User: The target is a transcriptional repressor from Mesorhizobium sp.: MPRRNQQLVLGALARSERPMGAYELLELLRQEGLRSPLQIYRALDRLIEEGLVHRIESLSAFALCVHSECTHGRAAFAICANCGRASEVHDPALERVLRRIARRQGFRTKSATVELSGLCEACAHA

The starting binder is a nanobody: DVQLVESGGGLVNPGGSLRLSCAASGRSISDDSVGWFRQAPGKEREFVVAISRNGRKKDAVSLEGRFTISRDNAKNTVYLQINSLRPEDTAVYYCASNSLIIPPDLADPELYEYWGQGTLVTVSS

Folding the sequences together gives this model.
């Protein structure tokens, strides 16, 4: 069962249109009683373990992850370089390709992240 | 929970060397990030050096590489080797650890969960 801090962080990410960093989350949730970055990091560690949140490596930020691949440490996101919006990409063929590549290398994959960087439709036409 | 106990402090001459130990009990810290901080009288706590859970090291640039961290997982102990000691190195030295999986800023004391009591290093002037 998620604890209060986990629920607050999850709720903030669910309401956000873009990924949020740990210190952004702290600032947003300070009025809810979260006073230290350690509280945010612990909540995020747990949410990632539960497959509900994924770290976007290129942004050092966190996003909600709803597809079952996140529970196996795998996620794919398309990230707009202009507005910062992140969309979860879901394509079973991608997972199969990543698994095939790892097998050919004899590599035991623990997690994988695919990040597409570019412009969303709105920003591409601005 | 983990308990951290520093040892090895004392009085040393300028230019000398000293090795501090941080012994952990209660659980293994082999997968923890561990950092060394110091606090001189009347000063704020200052980052010295750290080792991440995956073995990467970070040190304070202002200390010119004179401070080296190492880990001995068999003894559940982390060491701080201090070389070319100067009078301005006089301080209480603290070790600290966290078990965070997300890589934190190793120099930020607010991200460390557990702290030792400290050991005093005095460099004669």
């Amino acid at each position: 069962m998620p604890r209060r801090n986990q629920q607050l962080v999850l709720g903030a990410l669910a309401r956000s249109e873009r990924p949020m960093g740990a210190y952004e989350l702290l600032e947003l949730l300070r009025q809810e009683g979260l006073r230290s970055p350690l509280q945010i990091y612990r909540a995020l560690d747990r949410l990632i373990e539960e497959g509900l949140v994924h770290r976007i490596e290129s942004l050092s930020a966190f996003a909600l992850c709803v597809h079952s691949e996140c529970t196996h440490g795998r996620a794919a996101f398309a990230i707009c370089a202009n507005c910062g919006r992140a969309s979860e990409v879901h394509d079973p063929a991608l997972e199969r390709v990543l698994r095939r590549i790892a097998r050919r290398q004899g590599f035991r994959t623990k997690s994988a992240t695919v990040e597409l960087s570019g412009l969303c439709e709105a920003c591409a036409h601005a | 929970d983990v308990q951290l106990v520093e040892s090895g402090g004392g009085l040393v001459n300028p230019g000398g060397s000293l090795r501090l130990s941080c012994a952990a009990s209660g659980r293994s810290i082999s997968d923890d990030s561990v950092g060394w901080f110091r606090q001189a009288p009347g000063k704020e706590r200052e980052f010295v050096v750290a080792i991440s859970r995956n073995g990467r090291k970070k040190d304070a640039v202002s200390l010119e590489g004179r401070f080296t961290i190492s880990r001995d997982n068999a003894k559940n102990t982390v060491y701080l080797q201090i070389n070319s000691l100067r009078p301005e190195d006089t301080a209480v030295y603290y070790c600290a650890s966290n078990s965070l999986i997300i890589p934190p800023d190793l120099a930020d004391p607010e991200l460390y969960e557990y702290w030792g009591q400290g050991t005093l290093v005095t460099v004669s002037s």

How does it sit on the target?

Expert: Its CDR3 loop lies against a mostly helical surface. Binder Leu100, Ile102 and Leu111 surround target Tyr41, while the backbone at binder 101 and 102 hydrogen-bonds to target Asp45. Binder Asp108 hydrogen-bonds to target Tyr23, and binder Glu113 forms a salt bridge with target Arg42.

All structures and binding effects here are computed, not measured. Numbering runs sequentially along each chain, without an antibody scheme. Each variant edits the best binder so far, called the reference, and is compared with it.

User: How does Leu100 to Trp change affinity?

Expert: It probably lowers it sharply. Leucine nestles against target Leu38, Tyr41 and Arg42, whereas the variant has no reliable predicted placement. The indole may be too bulky there.

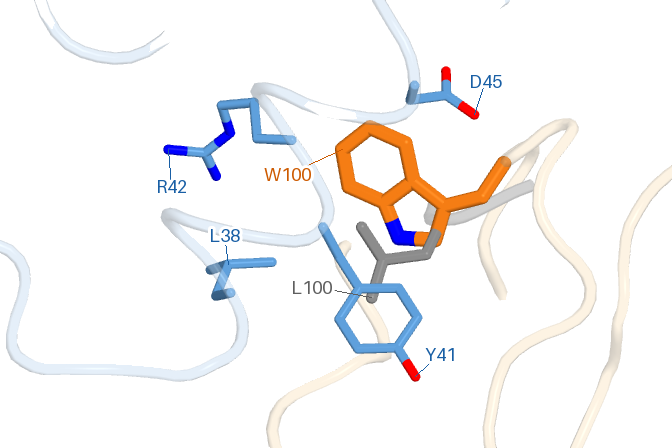
Leu100 to Trp, with the old side chain gray, the new one orange, and target Leu38, Tyr41, Arg42 and Asp45 blue. Here and below, any dashes link polar atoms that lie close in one sampled model; the text follows the consensus of the predictions, so the two can differ.

User: Might Pro103 to Glu be expected to weaken binding?

Expert: No, it is predicted to bind better and becomes the reference. Proline grazes target Tyr41 and Arg55, and glutamate only brushes Arg55, but binder Pro104 now rests on target Tyr41. Replacing the rigid proline may let the loop settle closer.

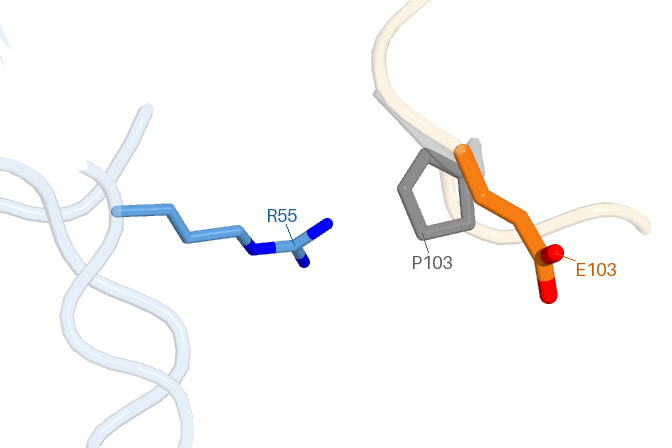
Pro103 to Glu beside target Arg55.

User: Is the effect of Ile101 to Arg positive, negative or null?

Expert: About null in the predictions, so isoleucine stays. Arginine keeps the packing and backbone hydrogen bond with target Asp45 and adds a salt bridge to target Glu49. The cost of stripping water from those charges may offset their attraction.

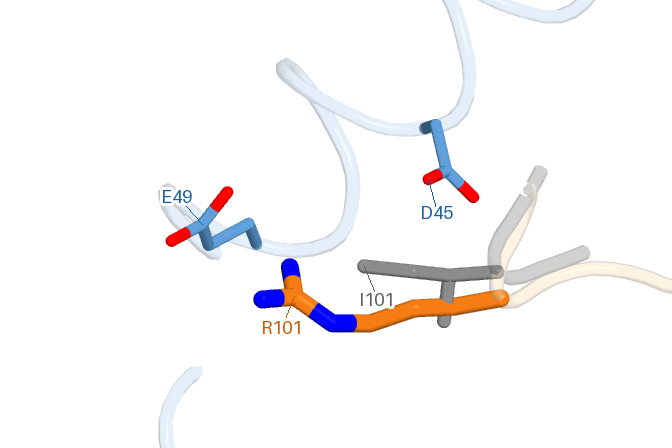
Ile101 to Arg with target Asp45 and Glu49.

User: What does Glu113 to Trp do to affinity?

Expert: Predicted affinity falls steeply. Glutamate lies against target Leu38 and Arg42, pairing with the latter's charge. Tryptophan cannot form that salt bridge, which, along with its bulk, may explain why no dependable complex emerges.

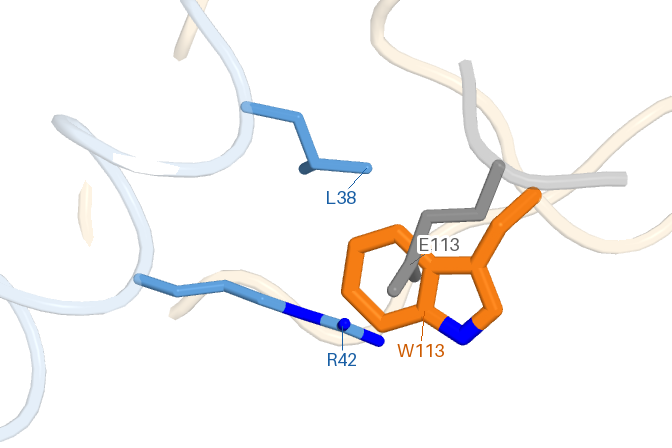
Glu113 to Trp near target Leu38 and Arg42.

User: Might the Glu110 to Arg variant bind more poorly?

Expert: No, better binding is expected, and the edit carries forward. In the reference, glutamate only skims target Pro37 and Leu38. Arginine packs against that proline, plausibly using the long hydrocarbon part of its side chain.

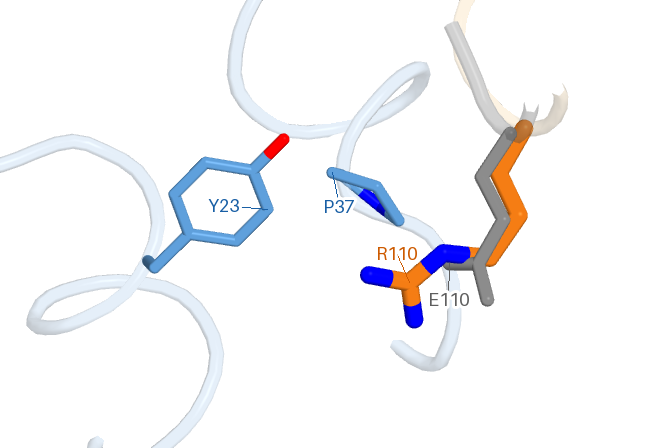
Glu110 to Arg with target Tyr23 and Pro37.

User: Is Leu111 to Tyr positive, negative or null for affinity?

Expert: Strongly negative, as modelled. Leucine touches target Pro37, Leu38 and Tyr41, and tyrosine retains all but Leu38. That modest change hardly explains the drop, though the larger ring may fit awkwardly.

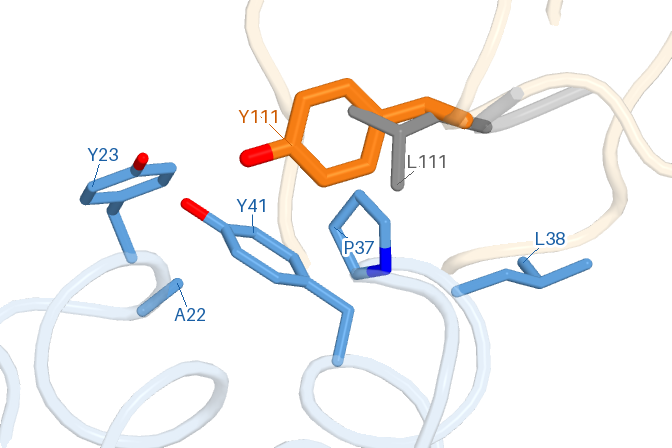
Leu111 to Tyr among target Tyr23, Pro37, Leu38 and Tyr41.

User: How does Ile102 to Val change affinity?

Expert: It probably leaves it about unchanged, so the reference stands. The shorter valine loses target Leu44 and Ile48 but still meets target Tyr41, Asp45, Arg55 and Phe62, with the backbone hydrogen bond intact. That remaining packing seems sufficient.

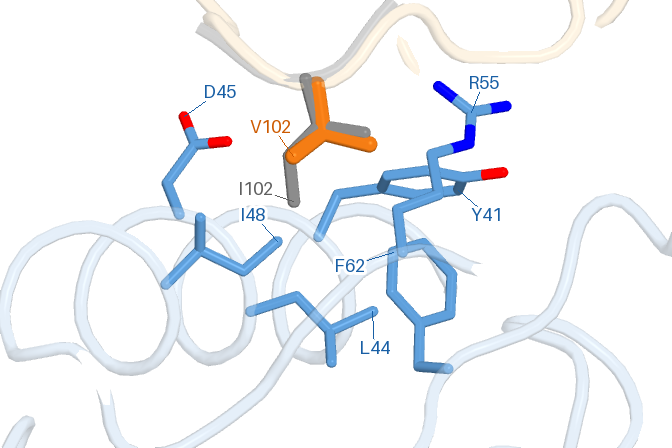
Ile102 to Val amid target Tyr41, Leu44, Asp45, Ile48, Arg55 and Phe62.

User: Would Asn98 to Val be expected to weaken binding?

Expert: No, predicted binding is similar, and the edit is not kept. Asparagine makes no consistent target contact. Valine brushes target Leu38, while binder Leu111 and Glu113 stop packing on that residue, apparently at little net cost.

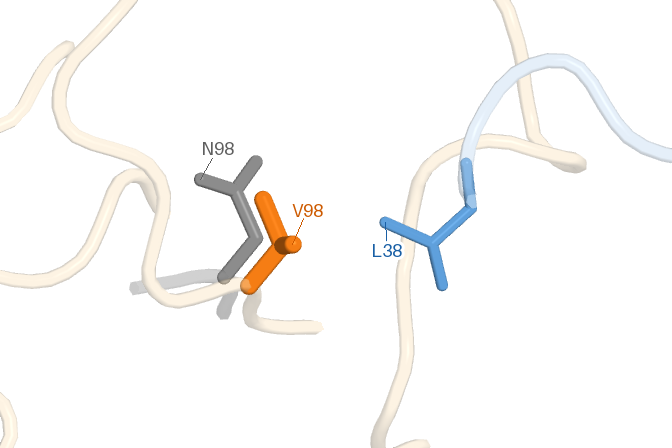
Asn98 to Val beside target Leu38.

User: Is the effect of Leu100 to Asp positive, negative or null?

Expert: The computed effect is severely negative. Leucine's packing on target Leu38, Tyr41 and Arg42 gives way to an uncertain binding mode. Even with an arginine nearby, a short charged group seems a poor substitute for nonpolar surface.

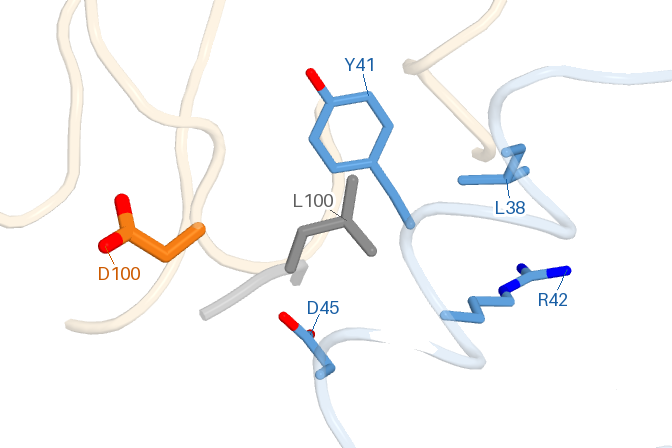
Leu100 to Asp, overlaid on the reference pose, with target Leu38, Tyr41, Arg42 and Asp45.

User: How does Asp108 to Val affect affinity?

Expert: It probably lowers it greatly. Valine's side chain cannot reproduce aspartate's hydrogen bond to target Tyr23, and the variant cannot be placed with confidence. That bond may anchor this stretch of the loop.

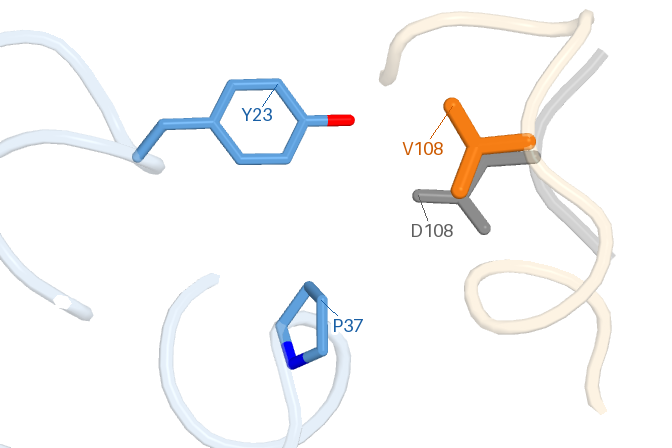
Asp108 to Val near target Tyr23 and Pro37.

User: Might the Arg110 to Val variant bind more poorly?

Expert: Yes, poorer binding is expected. Arginine's packing on target Pro37 dwindles to glancing contact with target Pro37 and Leu38, suggesting that valine lacks the reach.

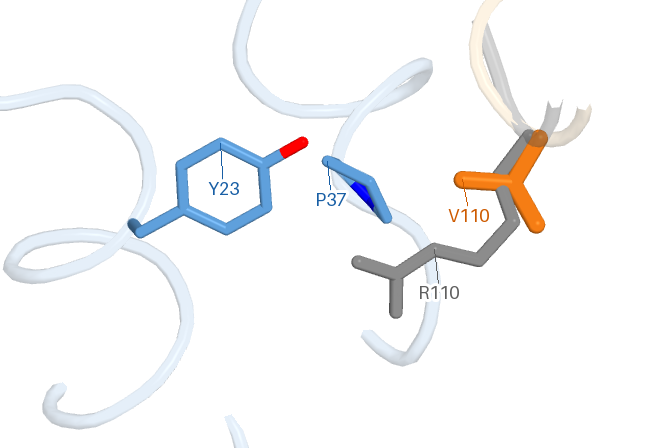
Arg110 to Val with target Tyr23 and Pro37.

User: Together, are Ile29 to Val, Asp32 to Leu and Ile101 to Arg positive, negative or null?

Expert: Roughly null by prediction, so the reference holds. Binder positions 29 and 32, in CDR1, make no lasting target contact before or after. Arg101 again bridges to target Glu49. Binder Leu100 gains contact with target Asp45, while binder Ile102 loses target Arg55.

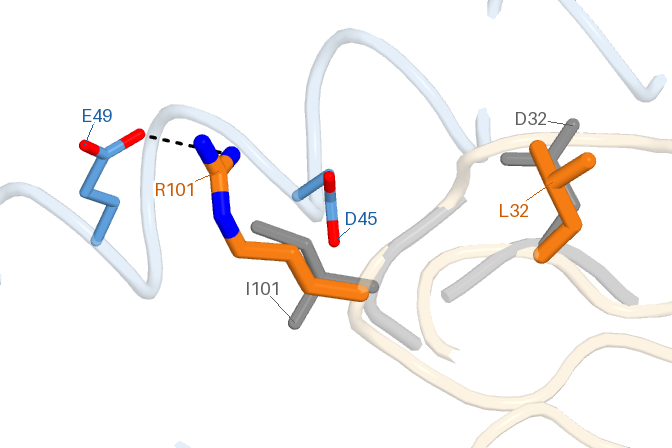
Ile101 to Arg and Asp32 to Leu, with target Asp45 and Glu49.

User: How do Leu100 to Val, Asp108 to Val and Leu111 to Phe jointly change affinity?

Expert: A large loss is predicted. The reference's leucines cover target Pro37, Leu38, Tyr41 and Arg42, and its aspartate bonds to target Tyr23, but the variant has no trustworthy pose. Asp108 to Val is damaging alone, so the other edits cannot be judged separately.

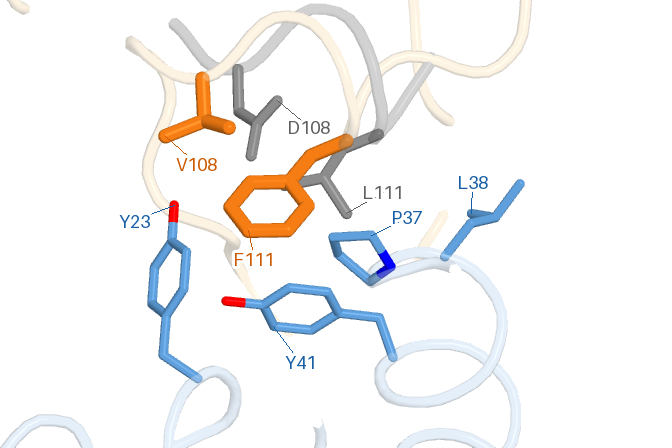
Leu111 to Phe and Asp108 to Val, with target Tyr23, Pro37, Leu38 and Tyr41.

User: Might Ile101 to Ala weaken binding?

Expert: No, similar binding is expected, leaving the reference as it is. Alanine gives up packing on target Asp45 but keeps the backbone hydrogen bond, and binder Asp105 gains contact with target Tyr23. Position 101 appears to work mainly through its backbone.

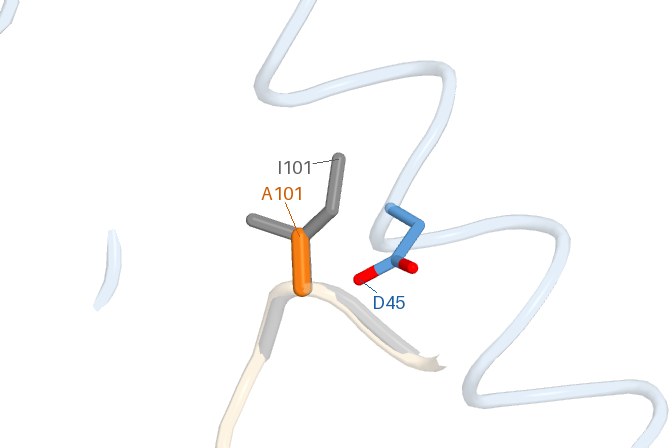
Ile101 to Ala beside target Asp45.

User: Is the combined effect of Ile101 to Pro, Ile102 to Lys and Asp108 to Glu positive, negative or null?

Expert: Heavily negative in the predictions, with no convincing complex. Proline removes a backbone NH near target Asp45, lysine brings charge to the hydrophobic patch around target Leu44, Ile48 and Phe62, and glutamate may overshoot target Tyr23. Any of these could contribute.

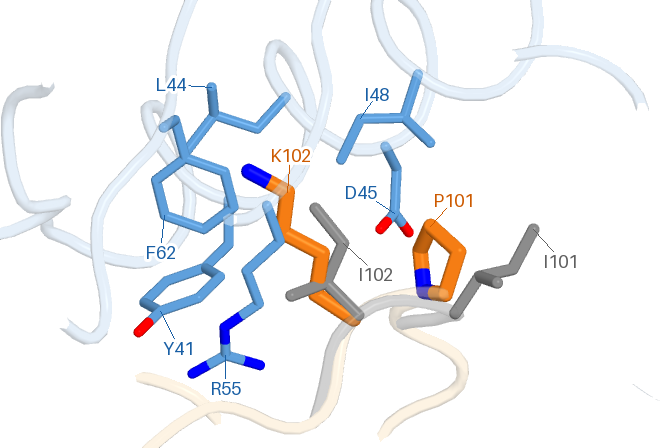
Ile102 to Lys and Ile101 to Pro, overlaid on the reference pose, with target Tyr41, Leu44, Asp45, Ile48 and Phe62.

User: How does Ser99 to Asp change affinity?

Expert: Predicted affinity hardly moves, so serine stays. Serine grazes target Asp45, whereas aspartate forms a salt bridge with target Arg42. Binder Glu113 stops packing on that arginine, so one interaction may simply replace another.

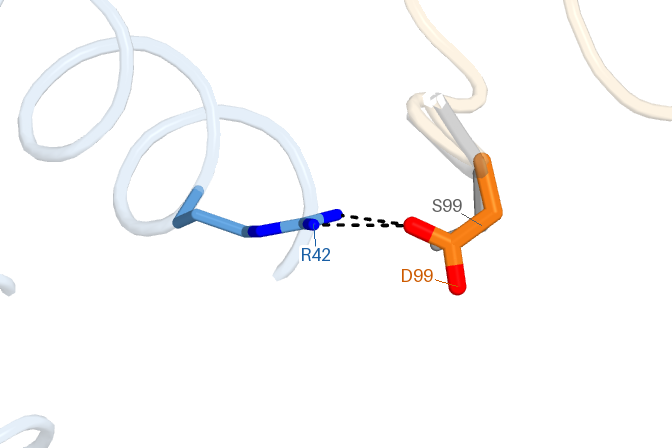
Ser99 to Asp beside target Arg42.

User: Would the Arg110 to Asn variant bind more poorly?

Expert: Yes, weaker binding is predicted. Asparagine loses arginine's packing on target Pro37 and merely skims target Leu38. Like valine, it may be too short.

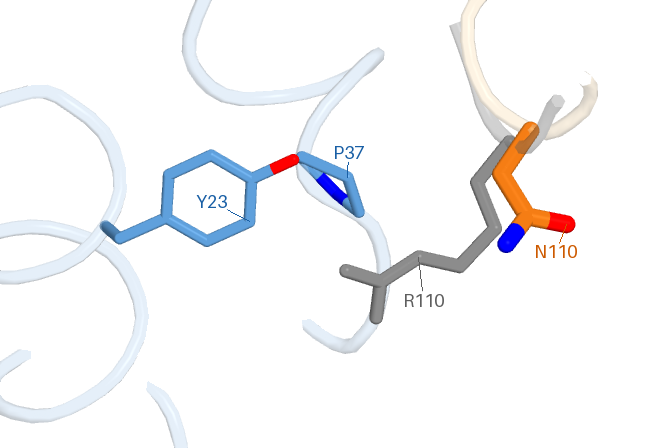
Arg110 to Asn with target Tyr23 and Pro37.

User: Are Asp32 to Leu, Ile101 to Arg and Leu111 to Val together positive, negative or null?

Expert: Positive, as computed, and this variant becomes the reference. Binder position 32 still has no stable target contact, and Arg101 adds its bridge to target Glu49. Val111 keeps target Pro37 and Tyr41 but releases Leu38. Elsewhere, binder Leu100 gains target Asp45, binder Asp105 gains target Tyr23, and binder Ile102 loses target Arg55.

The first two edits are neutral alongside Ile29 to Val, which hints that Val111 matters, but no variant isolates it. Since valine and tyrosine at 111 both lose target Leu38, tyrosine's penalty more likely reflects its size or polarity.

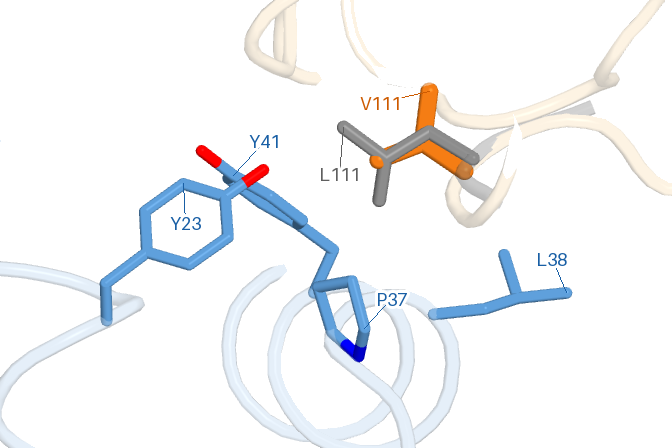
Leu111 to Val among target Tyr23, Pro37, Leu38 and Tyr41.

User: Which design is best overall?

Expert: That latest variant, which has a confidently modelled interface and is predicted to bind far better than the start. It carries Asp32 to Leu, Ile101 to Arg, Pro103 to Glu, Glu110 to Arg and Leu111 to Val.

Its sequence is: DVQLVESGGGLVNPGGSLRLSCAASGRSISDLSVGWFRQAPGKEREFVVAISRNGRKKDAVSLEGRFTISRDNAKNTVYLQINSLRPEDTAVYYCASNSLRIEPDLADPRVYEYWGQGTLVTVSS

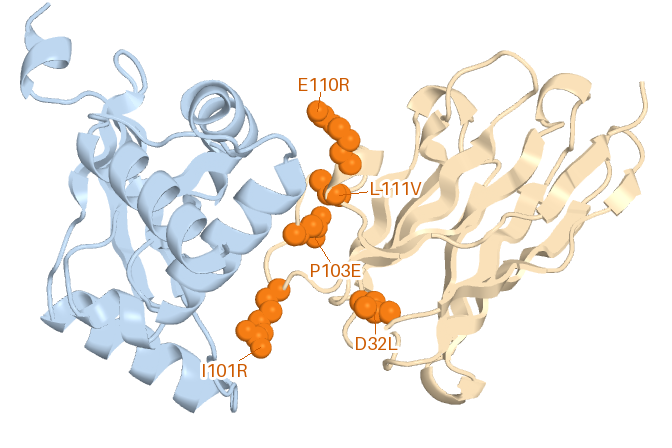
The whole final complex, with the target pale blue, the binder pale orange, and side chains that differ from the start as orange spheres.

User: What does this target want from a binder?

Expert: The predictions favor a CDR3 with moderately sized aliphatic side chains around target Tyr41: leucine at 100, isoleucine or valine at 102, and valine or leucine at 111. They also favor binder Asp108 facing target Tyr23, Glu113 facing target Arg42, and a long arginine at 110 reaching target Pro37. Glutamate is preferred to proline at binder 103, whose backbone bonds to target Arg55 in the final design. Binder 101 accepts small or long side chains that preserve its backbone bond to target Asp45.

They disfavor large aromatics at binder 100, 111 and 113, aspartate at 100, valine at 108, and short side chains at 110. An extra salt bridge alone brings no clear predicted gain.